Designing a minibinder against a bacterial cupin domain

The surface we are looking at belongs to a bacterial cupin type-2 domain-containing protein. It is made of several beta strands and their neighbouring loops, including a stretch near the N-terminus and the C-terminal tail, and it mixes aromatic, aliphatic and charged side chains.

Here is the target: MKRTALKKLTWHNRFTYVKNVVCEADDLGQKGSRFQIVRFKPGKAIATHYHKKAYEIFYIHSGTGRLVMKGRSYRLQRDDIILCEPGDHHGFHNTGKTDLIVLIFKTNEIPNKDIYW

And here is the starting binder, a helical miniprotein of 92 residues: MPKIDESLAKRIAKLFFKFSGEPDEKKEEKLEKALRKLGKEDEIYKKVKKIEKAIENNGKNPSSELVQELLIFLIKNMKGDLADFVKDYLNV

In silico complex, binder last:
Amino acid sequence: MKRTALKKLTWHNRFTYVKNVVCEADDLGQKGSRFQIVRFKPGKAIATHYHKKAYEIFYIHSGTGRLVMKGRSYRLQRDDIILCEPGDHHGFHNTGKTDLIVLIFKTNEIPNKDIYW
Amino acid sequence: MPKIDESLAKRIAKLFFKFSGEPDEKKEEKLEKALRKLGKEDEIYKKVKKIEKAIENNGKNPSSELVQELLIFLIKNMKGDLADFVKDYLNV
């Protein structure tokens, strides 16, 4: 059993956001998979990007903001669930006043660094 | 075209790791070497100057857009393992 809590996590800087990779491929028994939590402080954004192989599920834990996906902008609120498929261009922008916290399950990231612009 | 001098390469490396918050001297050296070989000094210099001026005017936090623009430009013009290294900081 692997057990932790959001309040216990340490945070690693990734430029415009902070991240914790809670479960890696070895934890999940599945190559190219991970479960991670990201936090965007107010006003922070990540440029639109896409993956050639990877799938992602985004769960909005807390905060508000916008998701740009496939050229359209969507308002984000708590408990939103989004499937991001290979080729789907996407980016996050925290337009709110609190942290935007996103839980991310990623699969099929083969090879590593499957990110493009 | 003239190559990027060491001073400009060091300035870029400092910006990257200052904002990533996870400095790594070996990765910084690799970035500096790759920047010196790239040979796009004029474009990189303009982007670096914009970022440095924004830091000077805003204190500690430049526009994330300006820094992301620089990093994306570098990834598109770099090759191999170093491009993959820079991608690690842009991959959500």
């Amino acid at each position: 059993m692997k057990r932790t809590a959001l309040k216990k996590l340490t945070w690693h800087n990734r430029f415009t956001y902070v991240k914790n990779v809670v479960c890696e491929a070895d934890d999940l028994g599945q190559k190219g998979s991970r479960f991670q939590i990201v936090r965007f402080k107010p006003g922070k954004a990540i440029a639109t990007h896409y993956h050639k192989k990877a799938y992602e599920i985004f769960y909005i834990h807390s905060g508000t903001g916008r998701l740009v996906m496939k050229g359209r902008s969507y308002r984000l609120q708590r408990d939103d669930i989004i499937l991001c498929e290979p080729g789907d261009h996407h980016g996050f922008h925290n337009t709110g006043k609190t942290d935007l916290i996103v839980l991310i399950f990623k699969t099929n990231e083969i090879p590593n660094k499957d990110i493009y612009w | 075209m003239p190559k990027i001098d060491e001073s400009l390469a060091k300035r870029i490396a400092k910006l990257f790791f200052k904002f990533s918050g996870e400095p790594d001297e070996k990765k910084e050296e690799k970035l500096e070497k790759a920047l010196r070989k790239l040979g796009k000094e004029d474009e990189i210099y303009k982007k670096v100057k914009k970022i440095e001026k924004a830091i000077e005017n805003n204190g500690k936090n430049p526009s994330s857009e300006l820094v992301q623009e620089l990093l994306i430009f570098l990834i598109k013009n770099m090759k191999g393992d170093l491009a993959d290294f820079v991608k690690d900081y842009l991959n959500v």

Every structure here is computed, and so is every verdict on whether a mutation helps binding, harms it or leaves it alone. Each variant is built on the best design so far, which we call the baseline, and compared with it. At the outset, the binder cannot be placed on the target with any confidence.

We begin with Y89Q+V92P, and predicted binding is improved. The binder now has a defined position. Its Q89, in helix 5, lies against target R14 and F15, hydrogen bonds to the backbone of F15, and uses its own backbone to bond with target Y17. P92, the binder's C-terminal residue, rests on target Y17, V38 and I46, while its backbone hydrogen bonds to Q36 and K106. Glutamine offers a flexible amide for reaching an exposed backbone, and proline a compact nonpolar ring. Either could matter, and both go into the new baseline.

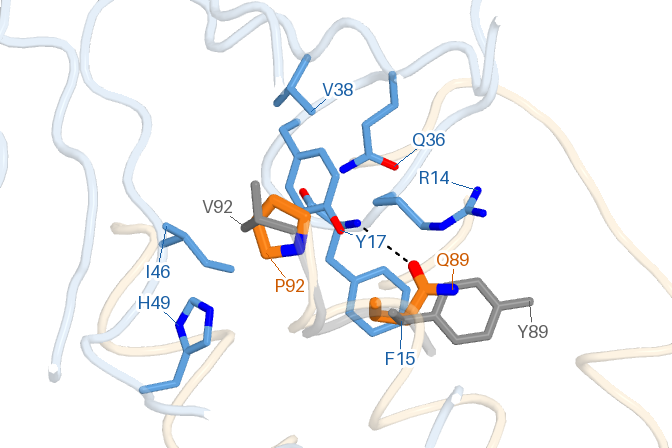
V92P and Y89Q near target R14, F15, Y17, V38 and I46, with old side chains gray, new ones orange and target residues blue. Throughout, dashed lines are the polar contacts of just the one model drawn; the text goes by what most predictions agree on, which may be fewer bonds.

With L90M, in helix 5, predicted binding is essentially unchanged. Leucine touches target I46 and W117, and methionine keeps only W117. Both are nonpolar and similar in size, which may explain the even trade in this setting. The baseline keeps leucine.

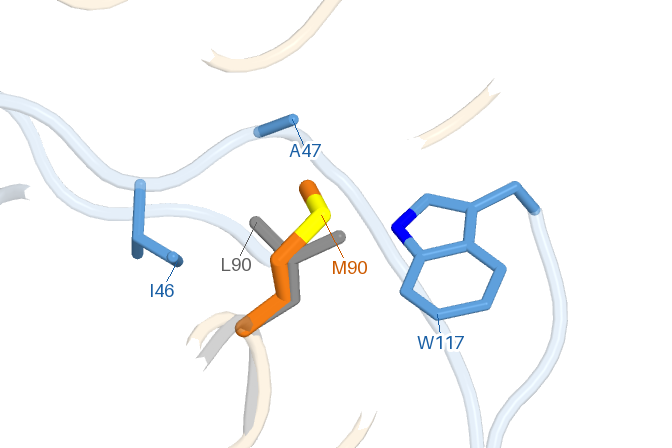
L90M with target I46, A47 and W117.

V67L, in helix 4, is predicted to be beneficial. Both the old and new side chains lie against target F15, and elsewhere binder Q68 loses contact with target A47, so the contacts alone don't explain the gain. Leucine reaches farther and generally suits a helix better than valine, which may help. We carry L67 forward.

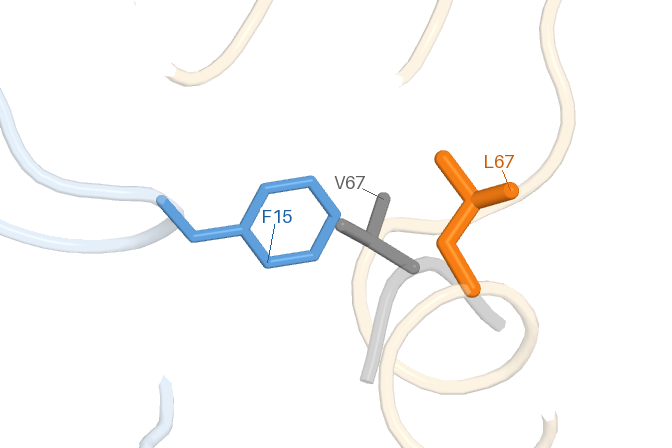
V67L beside target F15.

Next comes D84E+K87I+P92V, which is predicted to be about neutral. In helix 5, position 84 lets go of target N112, and isoleucine only grazes target I115, where lysine made fuller contact. Valine at the terminus meets target V38, I46 and H49 in place of proline's Y17 and I46, and the backbone bonds to Q36 and K106 survive. Binder E22 loses its salt bridge to target R14, and binder D88 and Q89 lose their backbone bonds to Y17. Proline thus seems dispensable here, though opposing effects could be cancelling. The baseline stays.

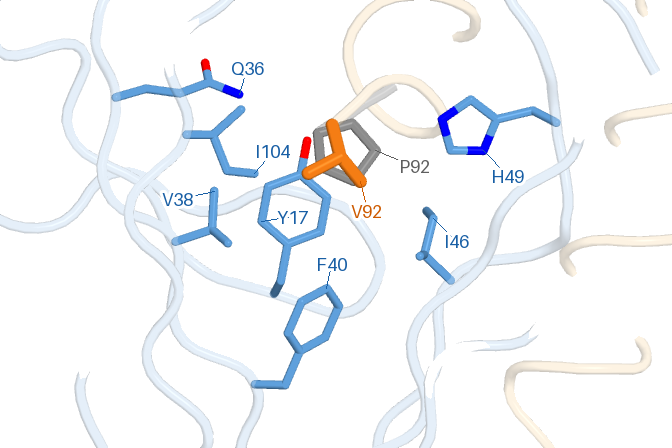
P92V among target Y17, Q36, V38, I46 and H49.

For F19V+S64L+L71P, predicted affinity decreases. Position 19, in helix 1, and position 71, in helix 4, both still touch target F15. Position 64, also in helix 4, goes from brushing target F15 and T16 to resting on A45. The residues around F15 rearrange, with binder F85 and Q89 gaining contact as L67 and Q68 lose it. Proline inside a helix removes a backbone hydrogen bond, making L71P a reasonable suspect, but we cannot separate the mutations. None is kept.

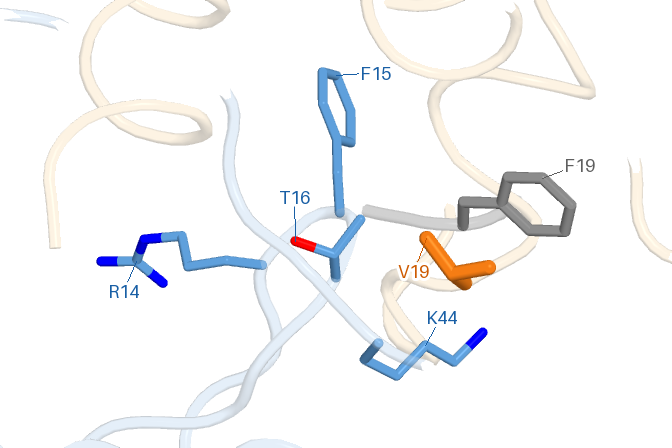
F19V with target R14, F15, T16 and K44.

L71M on its own leaves predicted affinity about where it was. Leucine contacts target F15, whereas methionine has no consistent partner on the target. This particular contact appears expendable, at least when the replacement is nonpolar and comfortable in a helix. L71 remains.

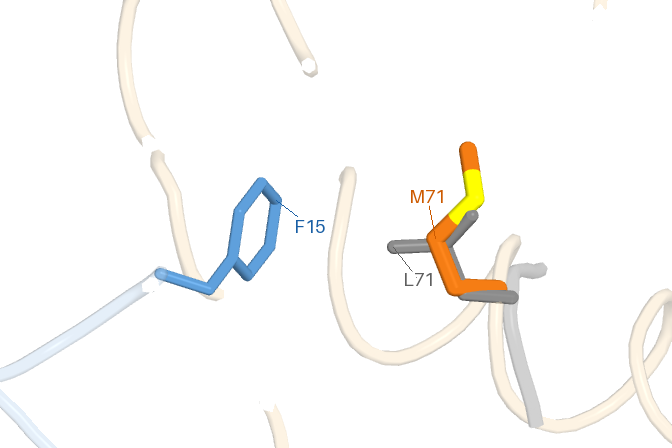
L71M beside target F15.

Now take N61E+D84E, where predicted affinity is lower. Position 61, in the loop before helix 4, goes from no regular contact to a salt bridge with target K44. Position 84 moves from target N112 to a salt bridge with K113, and binder S64 settles against target T16 and A45, bonding to the A45 backbone. Meanwhile the bridge from binder E22 to target R14 disappears, as does the contact of binder Q68 with F15. The contacts give no clear reason for the decline, and new salt bridges evidently do not guarantee a gain. We discard the pair.

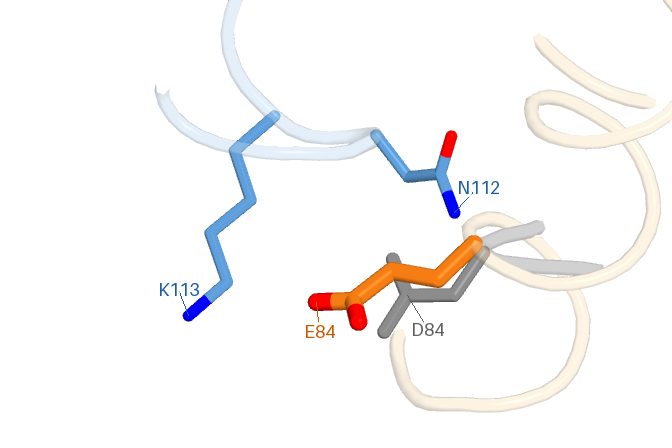
D84E with target N112 and K113.

With F19G+Q89E+P92I, predicted binding is greatly reduced, and the binder can no longer be placed reliably. Glycine removes the ring that met target F15 and tends to loosen a helix. Glutamate lacks the amide hydrogens with which Q89 can donate a bond to the F15 backbone. Isoleucine puts a bulkier group where proline met target Y17 and I46. Any of these could contribute, and the baseline is retained.

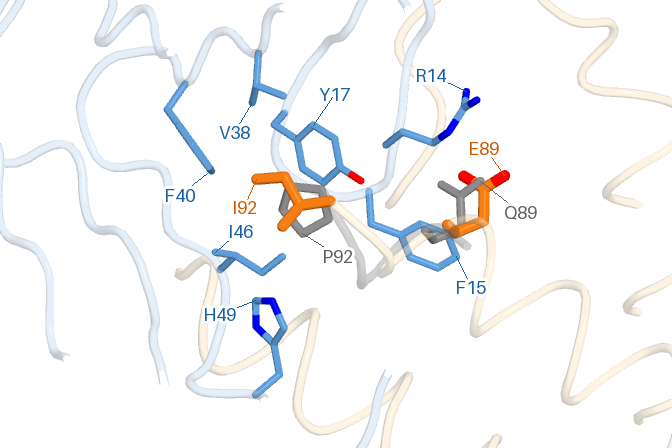
P92I and Q89E with target R14, F15, Y17, V38 and I46.

L90V is predicted to be strongly deleterious. Leucine rests against target W117, but with valine no dependable binding arrangement emerges. Since methionine is tolerated, the likely requirement is a nonpolar side chain with enough reach. Valine is shorter and branches right beside the backbone, which may also strain helix 5. We leave it behind.

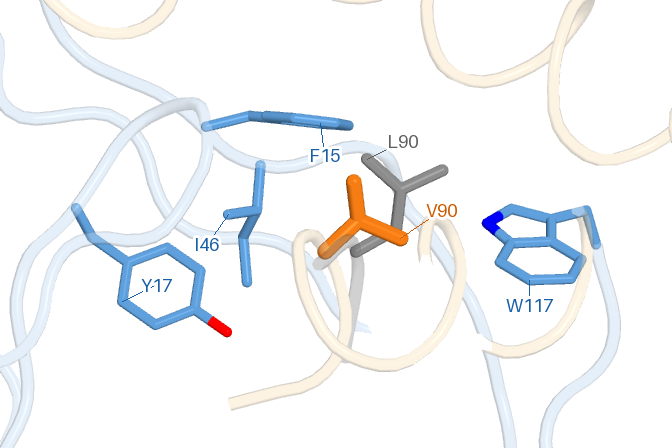
L90V with target F15, Y17, I46 and W117.

D84E alone is predicted to be neutral. Glutamate contacts target N112 just as aspartate does, with the same charge on a longer arm. The salt bridge between binder E22 and target R14 is lost again, at no evident cost. So D84E by itself does not account for the decline with N61E+D84E. We keep D84.

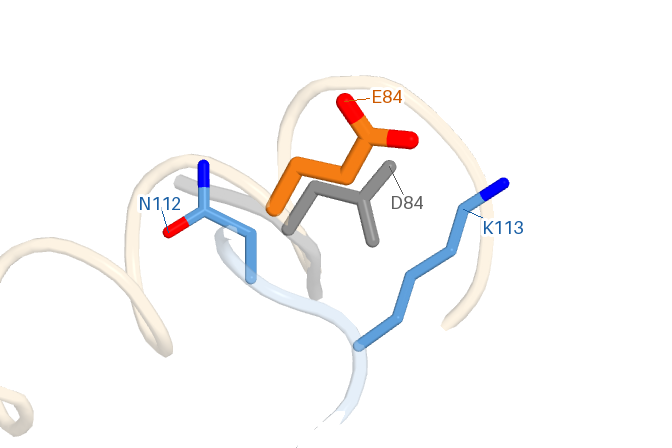
D84E near target N112 and K113.

On making F16E, in helix 1, we see predicted affinity decrease sharply. Binder F16 lies against target F15, one aromatic ring against another, and with glutamate the binder's placement becomes uncertain. Burying a carboxylate against a nonpolar ring is costly, and F16 may also support the binder's own core. This single mutation marks the position as sensitive, and F16 stays.

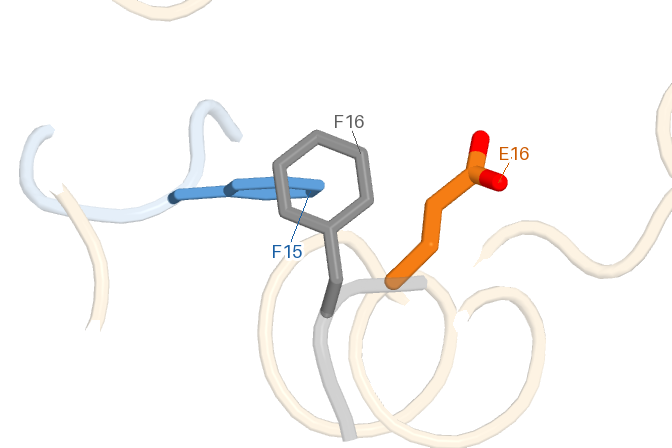
F16E beside target F15.

For F16Q+Q89F+L90I, predicted affinity is much lower, again without a trustworthy model of the complex. Glutamine replaces the ring facing target F15 with a polar group. Phenylalanine at 89 cannot make a side-chain hydrogen bond to the F15 backbone. Isoleucine, replacing the leucine that meets target W117, branches beside the backbone as valine does. The result fits the single mutations at 16 and 90 without telling us which change dominates. All are dropped.

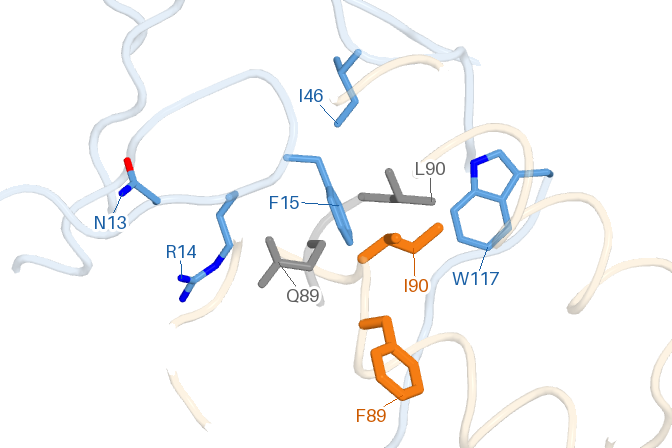
L90I and Q89F with target R14, F15, I46 and W117.

We turn to F19L+E22S+N61E, and predicted affinity increases substantially. L19 preserves the contact with target F15, so an aromatic ring is not required there. S22, in the loop after helix 1, gives up the salt bridge to target R14. E61 forms one with target K44, and binder Q68 regains target A47. Perhaps leucine fits around F15 more easily, letting helix 4 settle against the target strand. But N61E also appeared in a variant with lower predicted affinity, and none of these mutations is tested alone, so the credit belongs to the set. It becomes the baseline.

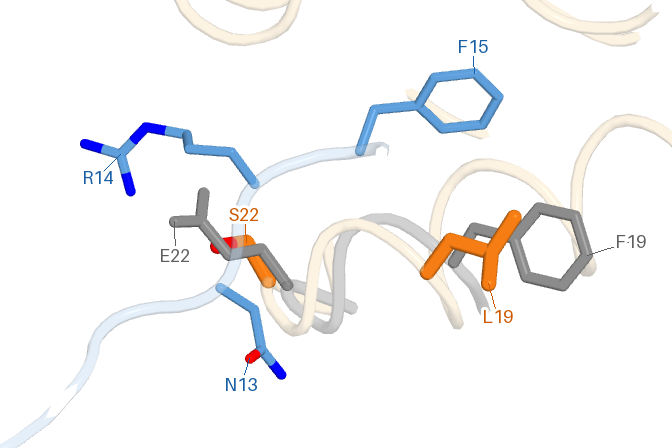
F19L and E22S with target N13, R14 and F15.

On this baseline we revisit L90M, and predicted binding is improved. Methionine contacts target W117, as leucine does. Elsewhere, binder D84 gains a salt bridge with target K113, while binder D88 and N91 lose backbone bonds to target Y17. The flexible methionine may let helix 5 shift toward the target's tail, although the contacts do not settle this. Notice that the same mutation was neutral earlier, so its value depends on the rest of the binder. M90 is carried forward.

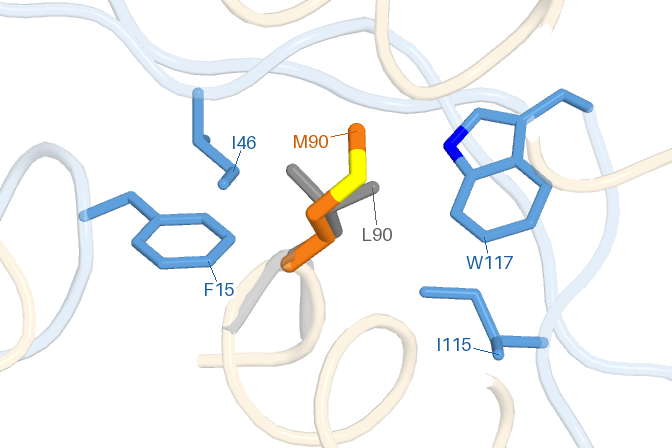
L90M with target F15, I46, I115 and W117.

With E65R, in helix 4, predicted binding is reduced. Glutamate only skims target A45 and H93, and arginine makes no lasting contact. So small a loss explains little. The charge reversal may matter more, since it puts a positive group in the neighbourhood of target K44, and near the start of a helix, where negative charge is usually preferred. E65 is retained.

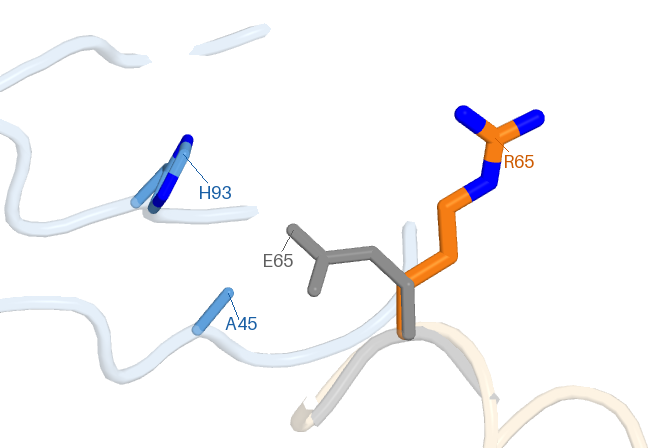
E65R with target A45 and H93.

The pair K30R+S64T is predicted to be highly deleterious. Position 30, in helix 2, has no regular target contact with either residue. S64 nestles against target T16, K44 and A45 and hydrogen bonds to the A45 backbone, whereas threonine keeps only T16. The bridge from binder E61 to target K44 breaks. Binder S20 and F85 leave target F15 as L67 and Q68 move onto it, and binder D88 regains its backbone bond to Y17. Threonine's extra methyl group plausibly crowds a tight spot, though an indirect effect of K30R cannot be excluded. Neither is adopted.

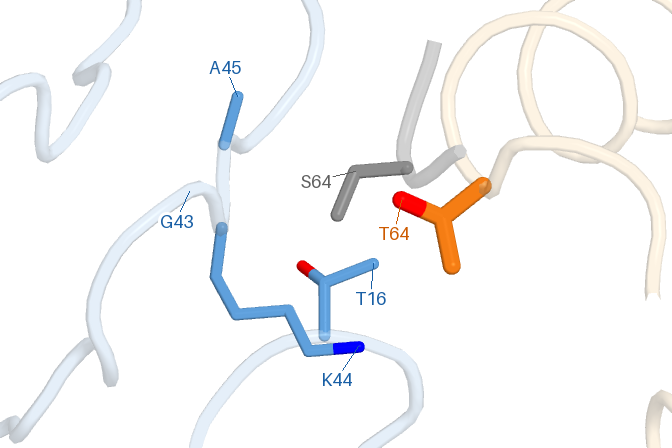
S64T with target T16, G43, K44 and A45.

S64K+D88I+M90L also brings a large decrease in predicted affinity, leaving the binder without a well-defined position. Lysine puts a long, positive side chain where serine fitted beside target K44 and A45. Isoleucine removes the charge with which D88, in helix 5, pairs with target R14. Leucine at 90, facing target W117, supported a defined complex in earlier baselines, so suspicion falls mainly on the other two mutations. The baseline holds.

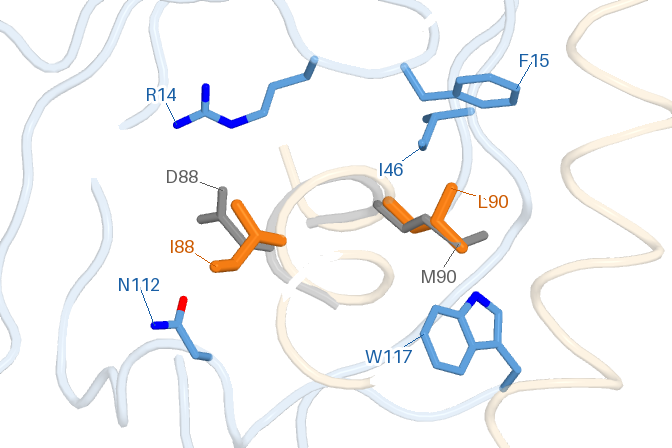
M90L and D88I with target R14, F15, I46, N112 and W117.

With Q68I, in helix 4, predicted affinity is far lower. Glutamine lies along target T16, I46 and A47 and hydrogen bonds to the backbone of A45 and A47. Isoleucine keeps only a contact with A47, and a new contact between binder K87 and target W117 does not compensate. An exposed strand edge offers polar backbone groups that an amide can satisfy and a hydrocarbon cannot, which probably explains the loss. Q68 stays.

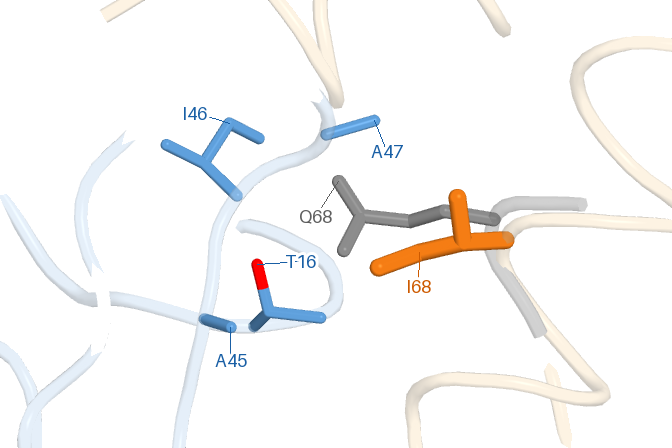
Q68I with target T16, A45, I46 and A47.

The best design overall is therefore the baseline carrying F19L+E22S+N61E+V67L+Y89Q+L90M+V92P. Its predicted affinity is far higher than that of the starting binder, and its interface is modelled with confidence.

Its sequence is: MPKIDESLAKRIAKLFFKLSGSPDEKKEEKLEKALRKLGKEDEIYKKVKKIEKAIENNGKEPSSELLQELLIFLIKNMKGDLADFVKDQMNP

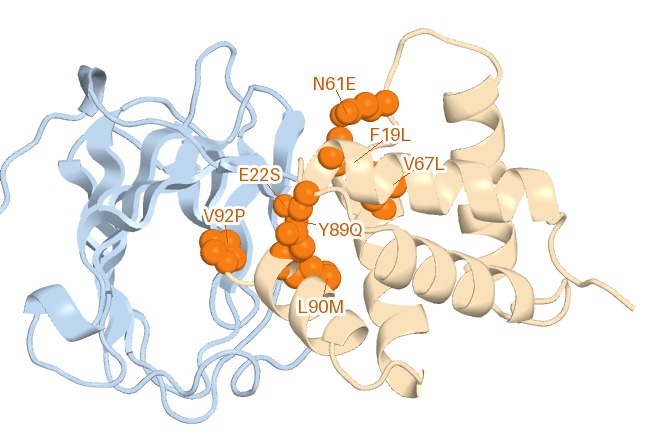
The whole final complex, with the target pale blue, the binder pale orange and the side chains that differ from the start as orange spheres.

So what does this target want? The predictions favor nonpolar cover for two of its aromatic residues. Target F15 is surrounded by binder F16, L19, S20, L71 and F85, with F16 sensitive to replacement and position 71 more forgiving. Leucine is preferred to valine at nearby 67. Target W117 is met by binder I72, I75 and M90, where methionine matches or exceeds leucine depending on the background.

Around these patches, the predictions favor polar groups that meet the target's backbone: glutamine at binder 68 for A45 and A47, a small serine at 64 for A45, and glutamine at 89 for F15. The evidence is most direct for Q68. At the binder's terminus, N91 bonds to target K106 and E109, and a compact nonpolar residue at 92 sits by V38 and I46 while its backbone engages Q36 and K106. Acidic binder residues E61, D84 and D88 pair with target K44, K113 and R14, though no variant isolates the worth of those bridges.

The predictions argue against glutamate at binder 16, valine at 90, arginine at 65 and isoleucine at 68. More tentatively, because they come only in combinations, they also discourage larger side chains at 64, the loss of the amide at 89, and glycine or proline within the helices that surround target F15.